# Designing a nanobody against divalent-cation tolerance protein CutA

Target sequence: MPALIVFCTAASPEEARTLTEALVGEKLAACVSVVSQVHSTYWWRGRMERANESLLIIKTQSGKFTALARRIKELHAYSVPEILAVPVVKGNPDYLKWLKESLLPSPPRKRGSRGVAGTGFPPSRE

Starting nanobody, numbered sequentially along the chain: DVQLQESGGGLVQAGGSLRLSCAASGSITDDMKYGWWRQAPGKEREFVARIKGGDDILLADSVKGRFTISIDSAENTLALQMNRLKPEDTAVYYCFAGERKAYWGQGTQVTVSS

The predicted pose of the binder on its target:
């Protein structure tokens, strides 16, 4: 399956951390890197708006995208969150192998799939 | 811009109830998410509850069965009914609204004494 990099902006560093823990803990992403402060500029309702946000750089696989996007939309403070995917066309093979393996289900004895309990968000249903 | 104003915080004994309200500038709409985050002393801000469209509700596990989030259409306010309060619920509670960006209230203090 092709790897994806998914960009998502969060309303705050606390939200970015909470999203990160949910996405990684639920095996929807192998890794999330956060740039804690970005400055967004855009047109909104006829005005040029500015926002201080956090940027999530999400590493996952194409087969996870629909579930990943749905989970972000559930948890995100925005009703219209930025969720933009780009394909990874080349990468370090060892890293790509690790990424793929990180997204495989754990053995069945593990109850840690509810592993977002410390984030304050309810876990998604599997 | 959406302006948000919380009310209803205060001191309550463990096991008691409080109702928080959040007034929004303009009408509450189905296009926005509305909700509550809280920050306990010495802790990071954490999610409590949110609602979209009057019936799309998400609650934190720590408050399920005790807290109810709703929109009061008659008063044009977001409400958080907090029952069976515990000392662990002591925090500043922040109202938010979000569509393409988030708007935050200034917070209201809730203190639950044992």
């Amino acid at each position: 399956m092709p790897a994806l990099i998914v960009f998502c902006t969060a309303a705050s560093p606390e939200e970015a951390r909470t999203l990160t823990e949910a996405l990684v803990g639920e095996k929807l992403a192998a890794c999330v890197s956060v740039v804690s402060q970005v400055h967004s500029t855009y047109w909104w309702r006829g005005r040029m708006e500015r926002a201080n946000e956090s940027l999530l750089i999400i590493k996952t696989q194409s087969g996870k995208f629909t579930a990943l996007a749905r989970r972000i939309k559930e948890l995100h403070a925005y009703s219209v969150p930025e969720i933009l995917a780009v394909p990874v066309v080349k990468g370090n093979p060892d890293y790509l192998k690790w990424l793929k393996e990180s997204l495989l289900p754990s053995p069945p004895r593990k109850r840690g799939s509810r592993g977002v309990a410390g984030t304050g968000f309810p876990p998604s249903r599997e | 811009d959406v302006q948000l104003q919380e009310s209803g915080g205060g001191l309550v004994q463990a096991g008691g109830s409080l109702r928080l309200s959040c007034a929004a500038s303009g009408s509450i709409t189905d296009d926005m998410k509305y909700g509550w985050w809280r920050q306990a002393p010495g802790k990071e801000r954490e999610f409590v509850a949110r609602i979209k469209g009057g019936d799309d509700i998400l609650l934190a596990d720590s408050v399920k069965g005790r807290f109810t989030i709703s929109i009061d259409s008659a008063e044009n306010t977001l409400a958080l009914q907090m029952n069976r309060l515990k000392p662990e619920d002591t925090a500043v509670y922040y109202c938010f609204a979000g569509e393409r960006k988030a708007y935050w209230g200034q917070g209201t203090q809730v203190t639950v004494s044992s």

All structures and binding outcomes here are computational predictions, and none comes from an experiment.

## The CDR loops and the target's Trp44 and Ser79 region

Q: How does Asp31Glu/Arg50Asp/Glu99Ala affect the binder's recognition of the target?

A: Predicted recognition suffers, so the starting nanobody remains the reference, the best design so far and the one on which mutations are made. Originally, binder Asp31 in CDR1 has a backbone hydrogen bond to target Ser79, and binder Arg50 in CDR2 bonds to the backbone of target Glu74. Binder Glu99 in CDR3 rests against target Trp44, forms a salt bridge with target Arg45 and pairs its backbone with target Ser79 and Val80. The variant has no reliable pose, and no single mutation can be blamed.

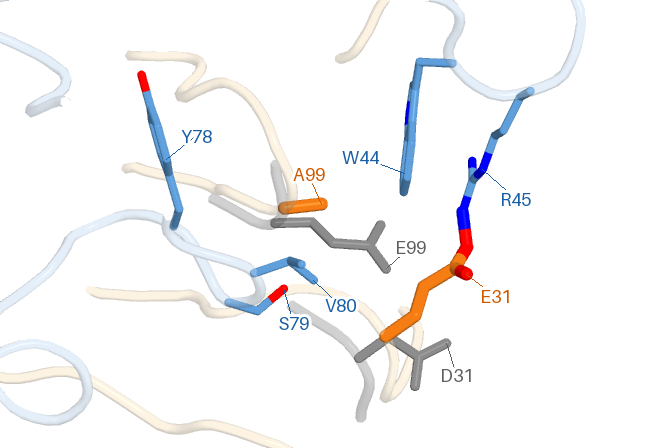
Glu99Ala and Asp31Glu, with old side chains in gray, new ones in orange, and target residues including Trp44, Arg45 and Ser79 in blue. Each close-up shows one of several predicted models, with close polar atoms joined by dashes; the discussion ignores those that don't recur across predictions.

Q: Does Arg100Glu compromise binding relative to the reference?

A: Yes, severely, according to the prediction. Binder Arg100 in CDR3 lies against target Tyr42 and Trp44 and forms a salt bridge with target Glu82. Reversing the charge may turn that attraction into repulsion in this background, though the variant cannot be placed with confidence.

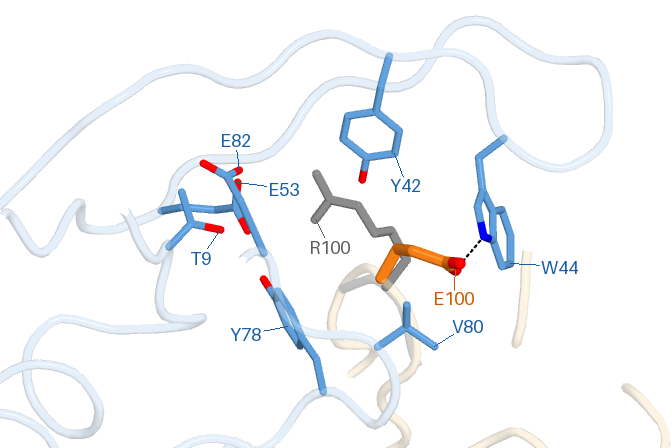
Arg100Glu beside target Tyr42, Trp44, Glu53 and Glu82.

Q: Where does Leu59Val stand relative to the reference?

A: About level in predicted binding, and it is not kept. Binder Leu59 in CDR2 only grazes target Pro122, and valine makes no lasting contact, so there is probably little to lose here.

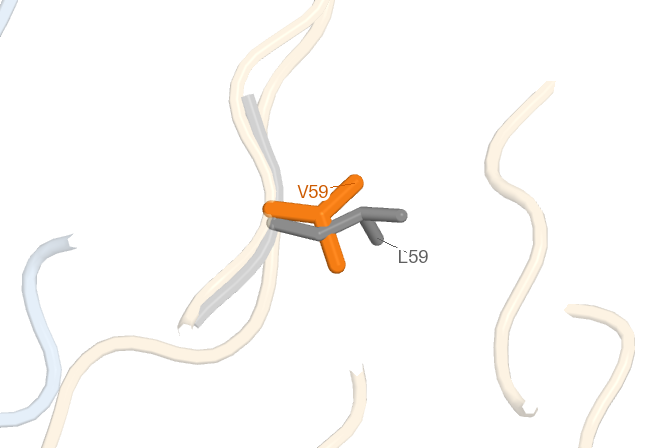
Leu59Val, with no target residue near enough to be drawn.

Q: How would you describe the impact of Glu99Asn on binding?

A: Negative, the prediction suggests. Asparagine keeps the contact with target Trp44 and the backbone bonds to target Ser79 and Val80, but loses the salt bridge to target Arg45. That charge pair therefore appears to contribute.

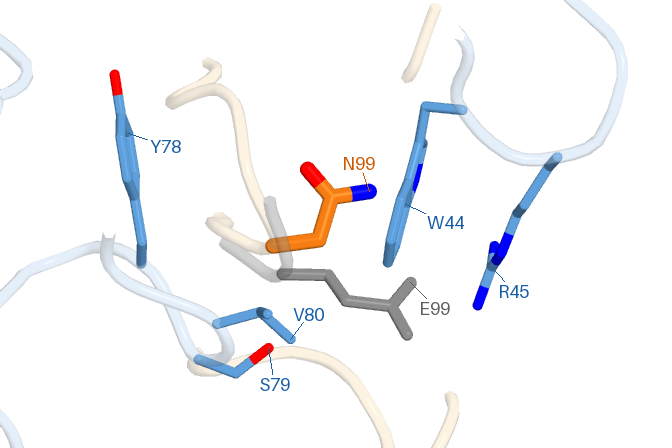
Glu99Asn with target Trp44, Arg45, Ser79 and Val80.

Q: Does Gly98Arg retain, exceed or fall short of the reference's binding?

A: It is predicted to fall far short. Binder Gly98 in CDR3 lightly touches the target loop at Ala77, Tyr78 and Ser79. No dependable pose emerges with arginine, perhaps because a long side chain prevents this close approach.

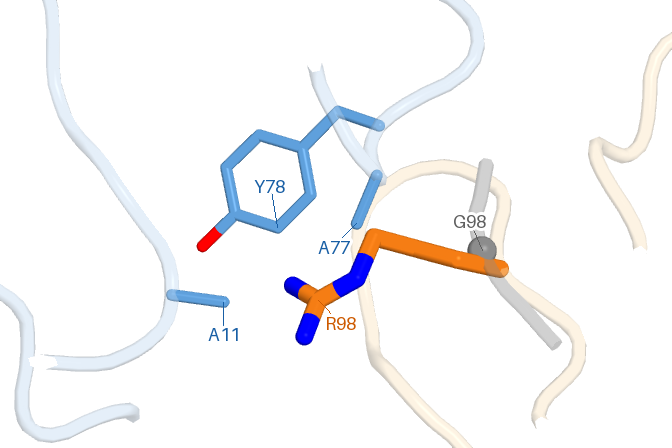
Gly98Arg near target Ala11, Ala77 and Tyr78.

Q: What does Leu59Thr/Gly98Arg/Arg100Ile do to recognition?

A: Computed recognition suffers greatly, and the binding pose is uncertain. Binder position 59 has little contact to lose, whereas isoleucine cannot replace the salt bridge from binder Arg100 to target Glu82. Gly98Arg is very damaging alone, so this design says little about the other two mutations.

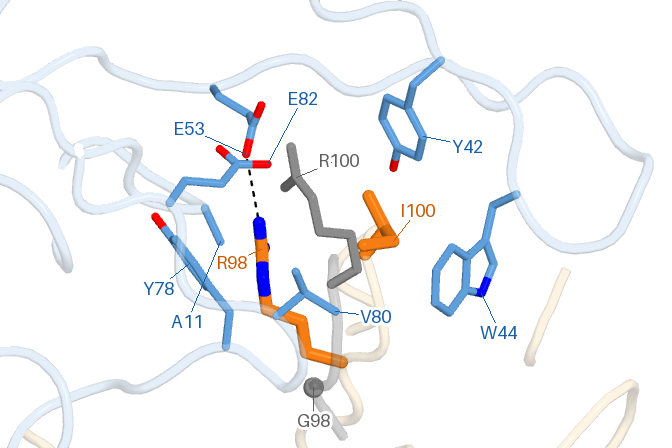
Arg100Ile and Gly98Arg with target Tyr42, Trp44, Tyr78 and Glu82.

Q: Does Gly98Asp compromise binding relative to the reference?

A: Yes, modelled binding is far weaker, with no trustworthy pose. Both an acidic and a basic residue now fare badly beside target Ala77 to Ser79, which points to limited space or glycine's backbone flexibility more than to charge.

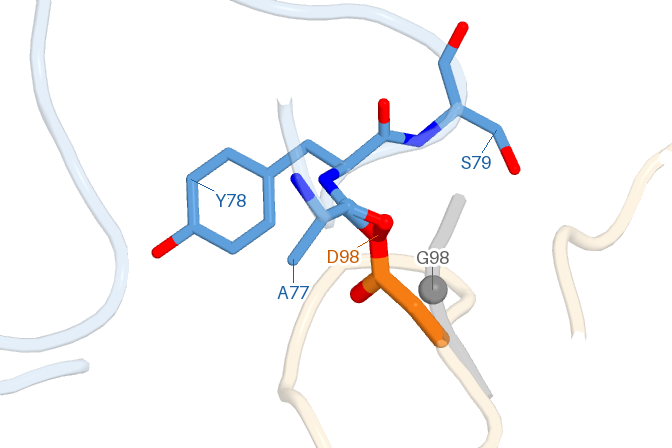
Gly98Asp beside target Ala77, Tyr78 and Ser79.

## Around the target's Glu74 to Val80 stretch

Q: Where does Arg50Leu stand relative to the reference?

A: Ahead in predicted binding, and it becomes the reference. The hydrogen bond from binder Arg50 to the backbone of target Glu74 gives way to light leucine contacts with target Glu74, Leu75 and His76. A compact, nonpolar side chain may be easier to bury at this helix end than a charged one. In this design, binder Gly98 also makes a backbone hydrogen bond with target Ser79.

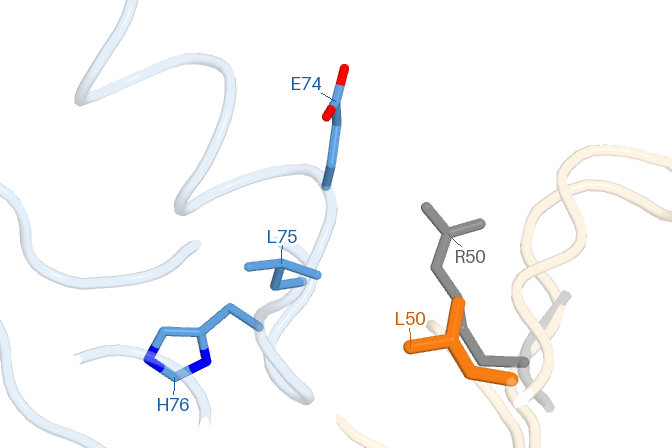
Arg50Leu with target Glu74, Leu75 and His76.

Q: What is the likely impact of Leu50Ala/Gly98Ala/Glu99Asp?

A: Strongly negative in the prediction, with no convincing pose. In the binder, Ala50 has less reach toward the target helix, Ala98 adds a methyl group where the backbone meets target Ser79, and Asp99 shortens the acid that pairs with target Arg45. Any of these could contribute.

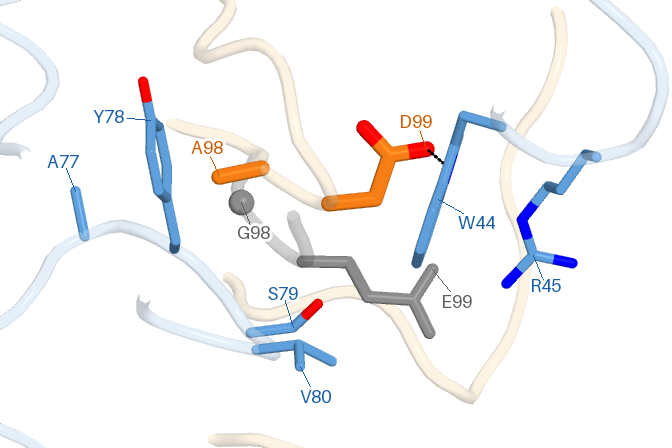
Glu99Asp and Gly98Ala with target Trp44, Arg45 and Ala77 to Val80.

Q: Does Phe96Ile retain, exceed or fall short of the reference's binding?

A: It is predicted to exceed it, and is carried forward with Leu50. Binder Phe96 in CDR3 presses against target Ala77, while isoleucine only brushes it. The contacts do not explain the gain.

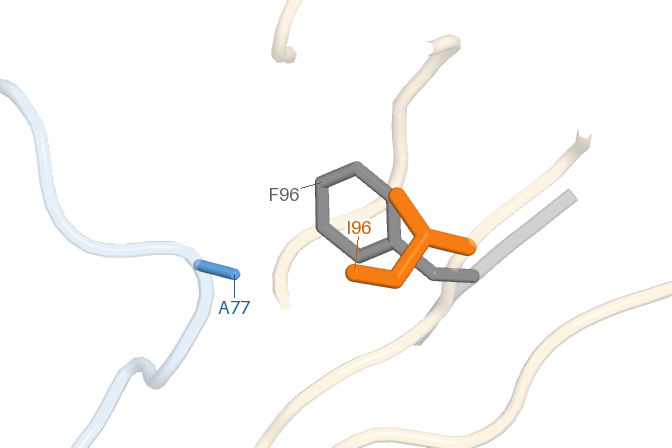
Phe96Ile beside target Ala77.

## CDR2 and CDR3 at the Ser79 loop and the target's strands

Q: How does Lys52Tyr/Leu59Tyr/Arg100Glu affect recognition?

A: Predicted recognition improves, and all three mutations join the reference. In CDR2, binder Tyr52 sits against target Ser79 as lysine did, and position 59 still has no stable contact. Binder Glu100 gives up arginine's salt bridges to target Glu53 and Glu82, but stays against target Tyr42 and Trp44 and adds hydrogen bonds to both, despite the nearby negative charge of target Glu49. Arg100Glu alone is very harmful in the starting nanobody, so its effect seems to depend on the surrounding sequence.

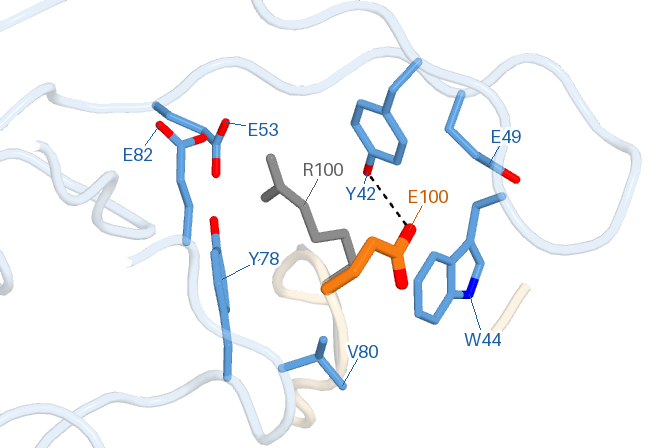
Arg100Glu with target Tyr42, Trp44, Glu49, Glu53 and Glu82.

Q: Does Tyr52Leu compromise binding relative to the reference?

A: Yes, expected binding drops sharply, and the variant has no reliable placement. The flat ring of binder Tyr52 may fit against target Ser79 in a way that branched leucine cannot.

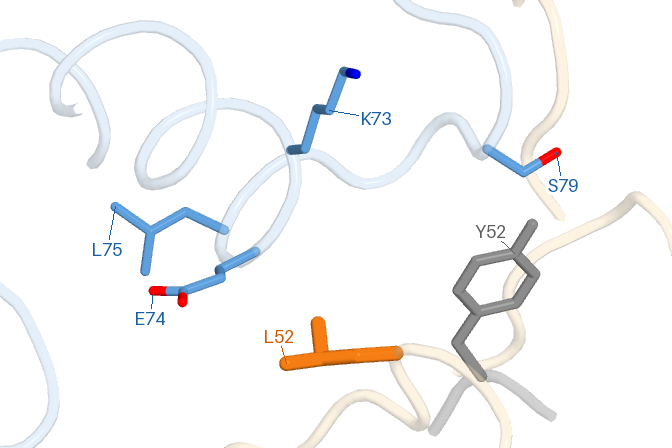
Tyr52Leu overlaid on the reference pose, with target Lys73, Glu74, Leu75 and Ser79.

Q: Where does Lys101Tyr stand relative to the reference?

A: Far behind in computed binding, without a settled pose. Binder Lys101 in CDR3 forms a salt bridge with target Glu49, bonds to the backbone of target Arg50 and contacts target Ala51. Tyrosine removes the positive charge, which may also help offset repulsion between binder Glu100 and target Glu49.

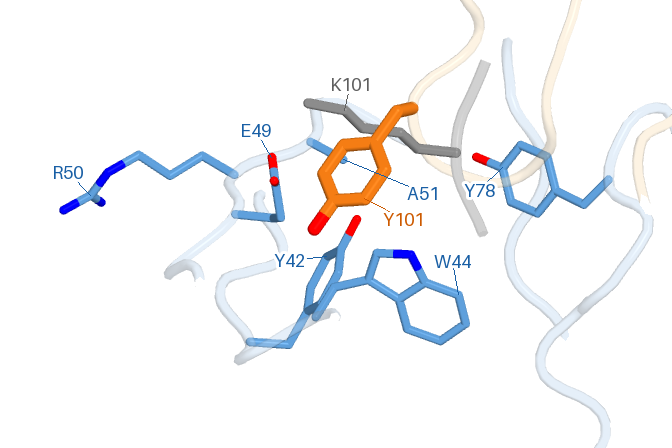
Lys101Tyr overlaid on the reference pose, with target Glu49, Arg50 and Ala51.

Q: How would you describe the impact of Tyr59Leu/Ile96Phe/Glu100Arg?

A: Negative for predicted binding. All three restore starting residues: binder Leu59 makes no steady contact, and binder Phe96 again presses on target Ala77. Binder Arg100 lies against target Tyr42 and Trp44 without glutamate's hydrogen bonds. A salt bridge between the binder's framework Arg45 and target Glu14 also disappears. The lost polar contacts may explain the decline, but the mutations' shares cannot be separated.

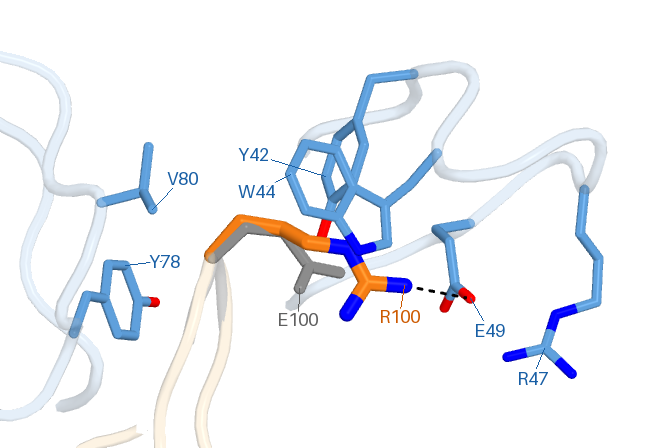
Glu100Arg with target Tyr42, Trp44 and Glu49.

Q: Does Gly98Tyr retain, exceed or fall short of the reference's binding?

A: It falls far short in the prediction, and its pose is unresolved. Binder Gly98 pairs backbone to backbone with target Ser79, and an aromatic ring probably crowds that pairing.

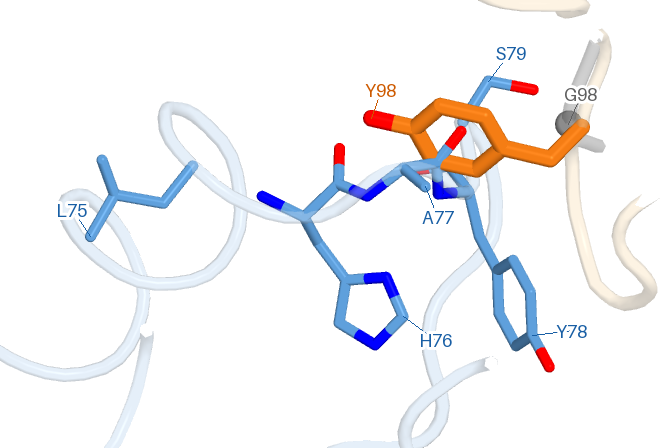
Gly98Tyr overlaid on the reference pose, with target Leu75 to Ser79.

Q: What does Gly98Trp do to recognition?

A: Modelled recognition suffers badly, again with no dependable pose. Tryptophan is bulkier still, and the result fits the idea that binder position 98 has little room beside target Ser79.

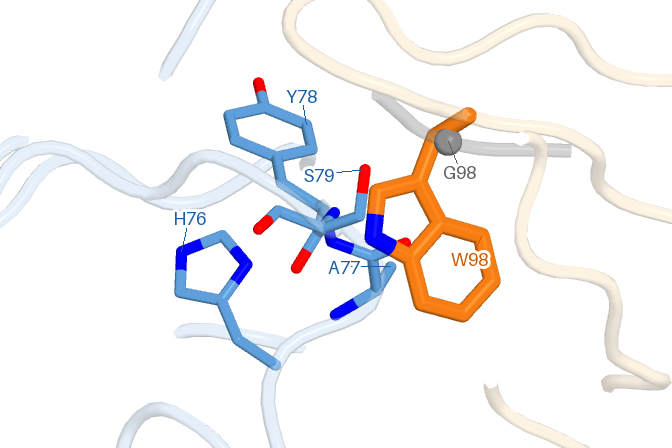
Gly98Trp overlaid on the reference pose, with target His76 to Ser79.

Q: Does Tyr52Lys compromise binding relative to the reference?

A: Yes, the predicted loss is large. Lysine still contacts target Ser79, but the nanobody shifts. Binder Lys33 loses target Tyr78, and binder Trp37 leaves target Glu14 and Glu15. Binder Trp37 and Leu50 now meet target Ala77, and binder Glu100 meets target Val80. This single reversion shows that Tyr52 matters in this background, possibly by holding the overall orientation.

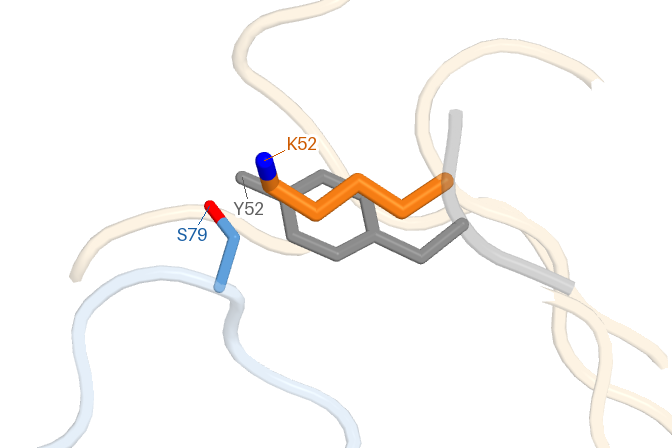
Tyr52Lys beside target Ser79.

Q: Where does Glu99Tyr stand relative to the reference?

A: Far behind in predicted binding. Tyrosine keeps the backbone bonds to target Ser79 and Val80 and lies against target Trp44 and Val80, but loses the salt bridge to target Arg45. The pose moves, and binder Glu100 loses its hydrogen bonds to target Tyr42 and Trp44 while drawing away from target Glu49. New contacts, including binder Lys101 with target Tyr42 and binder Tyr103 with target Trp44, apparently do not compensate.

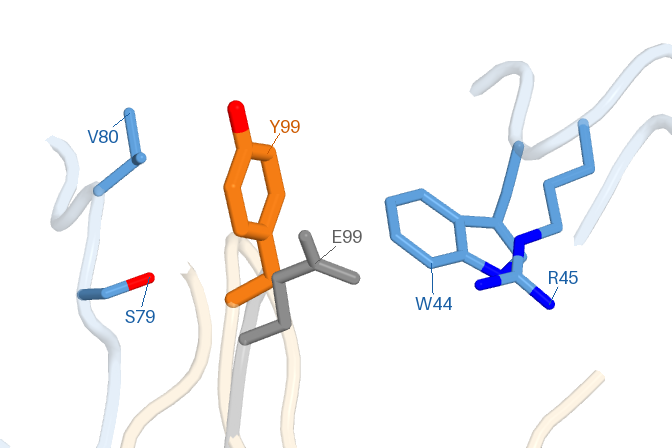
Glu99Tyr with target Trp44, Arg45, Ser79 and Val80.

## The whole interface

The best design carries Arg50Leu/Lys52Tyr/Leu59Tyr/Phe96Ile/Arg100Glu. It is predicted to bind far better than the start, with a confidently modelled interface.

Final sequence: DVQLQESGGGLVQAGGSLRLSCAASGSITDDMKYGWWRQAPGKEREFVALIYGGDDILYADSVKGRFTISIDSAENTLALQMNRLKPEDTAVYYCIAGEEKAYWGQGTQVTVSS

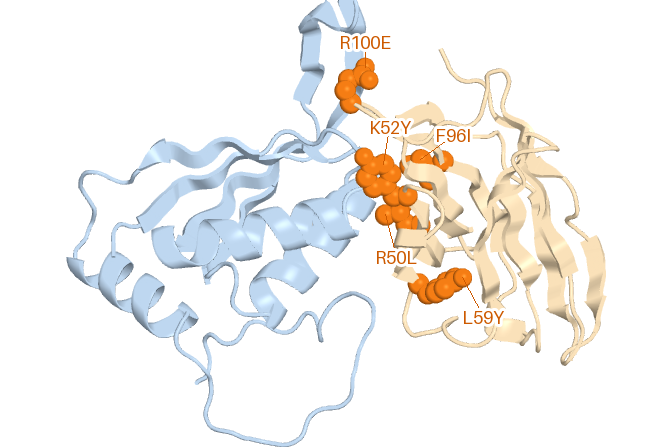
The final complex, with the target in pale blue, the binder in pale orange and the mutated side chains as orange spheres.

The predictions favor a CDR3 whose backbone pairs with target Ser79 and Val80. In the binder, this means glycine at 98, followed by glutamate at 99 for target Arg45, and lysine at 101 for target Glu49. Binder Glu100 can hydrogen-bond to target Tyr42 and Trp44, but among the designs tried it fares well only alongside binder Tyr52.

They also favor tyrosine at binder position 52 and medium-sized aliphatic residues at 50 and 96, facing target Glu74 to Ala77. Position 59 shows no clear preference. Binder Lys33 holds the target's Lys73 to Ser79 stretch, while framework Trp37, Glu44 and Arg45 meet the target helix bearing Glu14, Glu15 and Arg17, though none of these four binder residues is tested by mutation.

The changes to avoid, by these predictions, are adding a side chain at binder position 98, removing the charge at 99, placing tyrosine at 101, and replacing Tyr52 with leucine or lysine.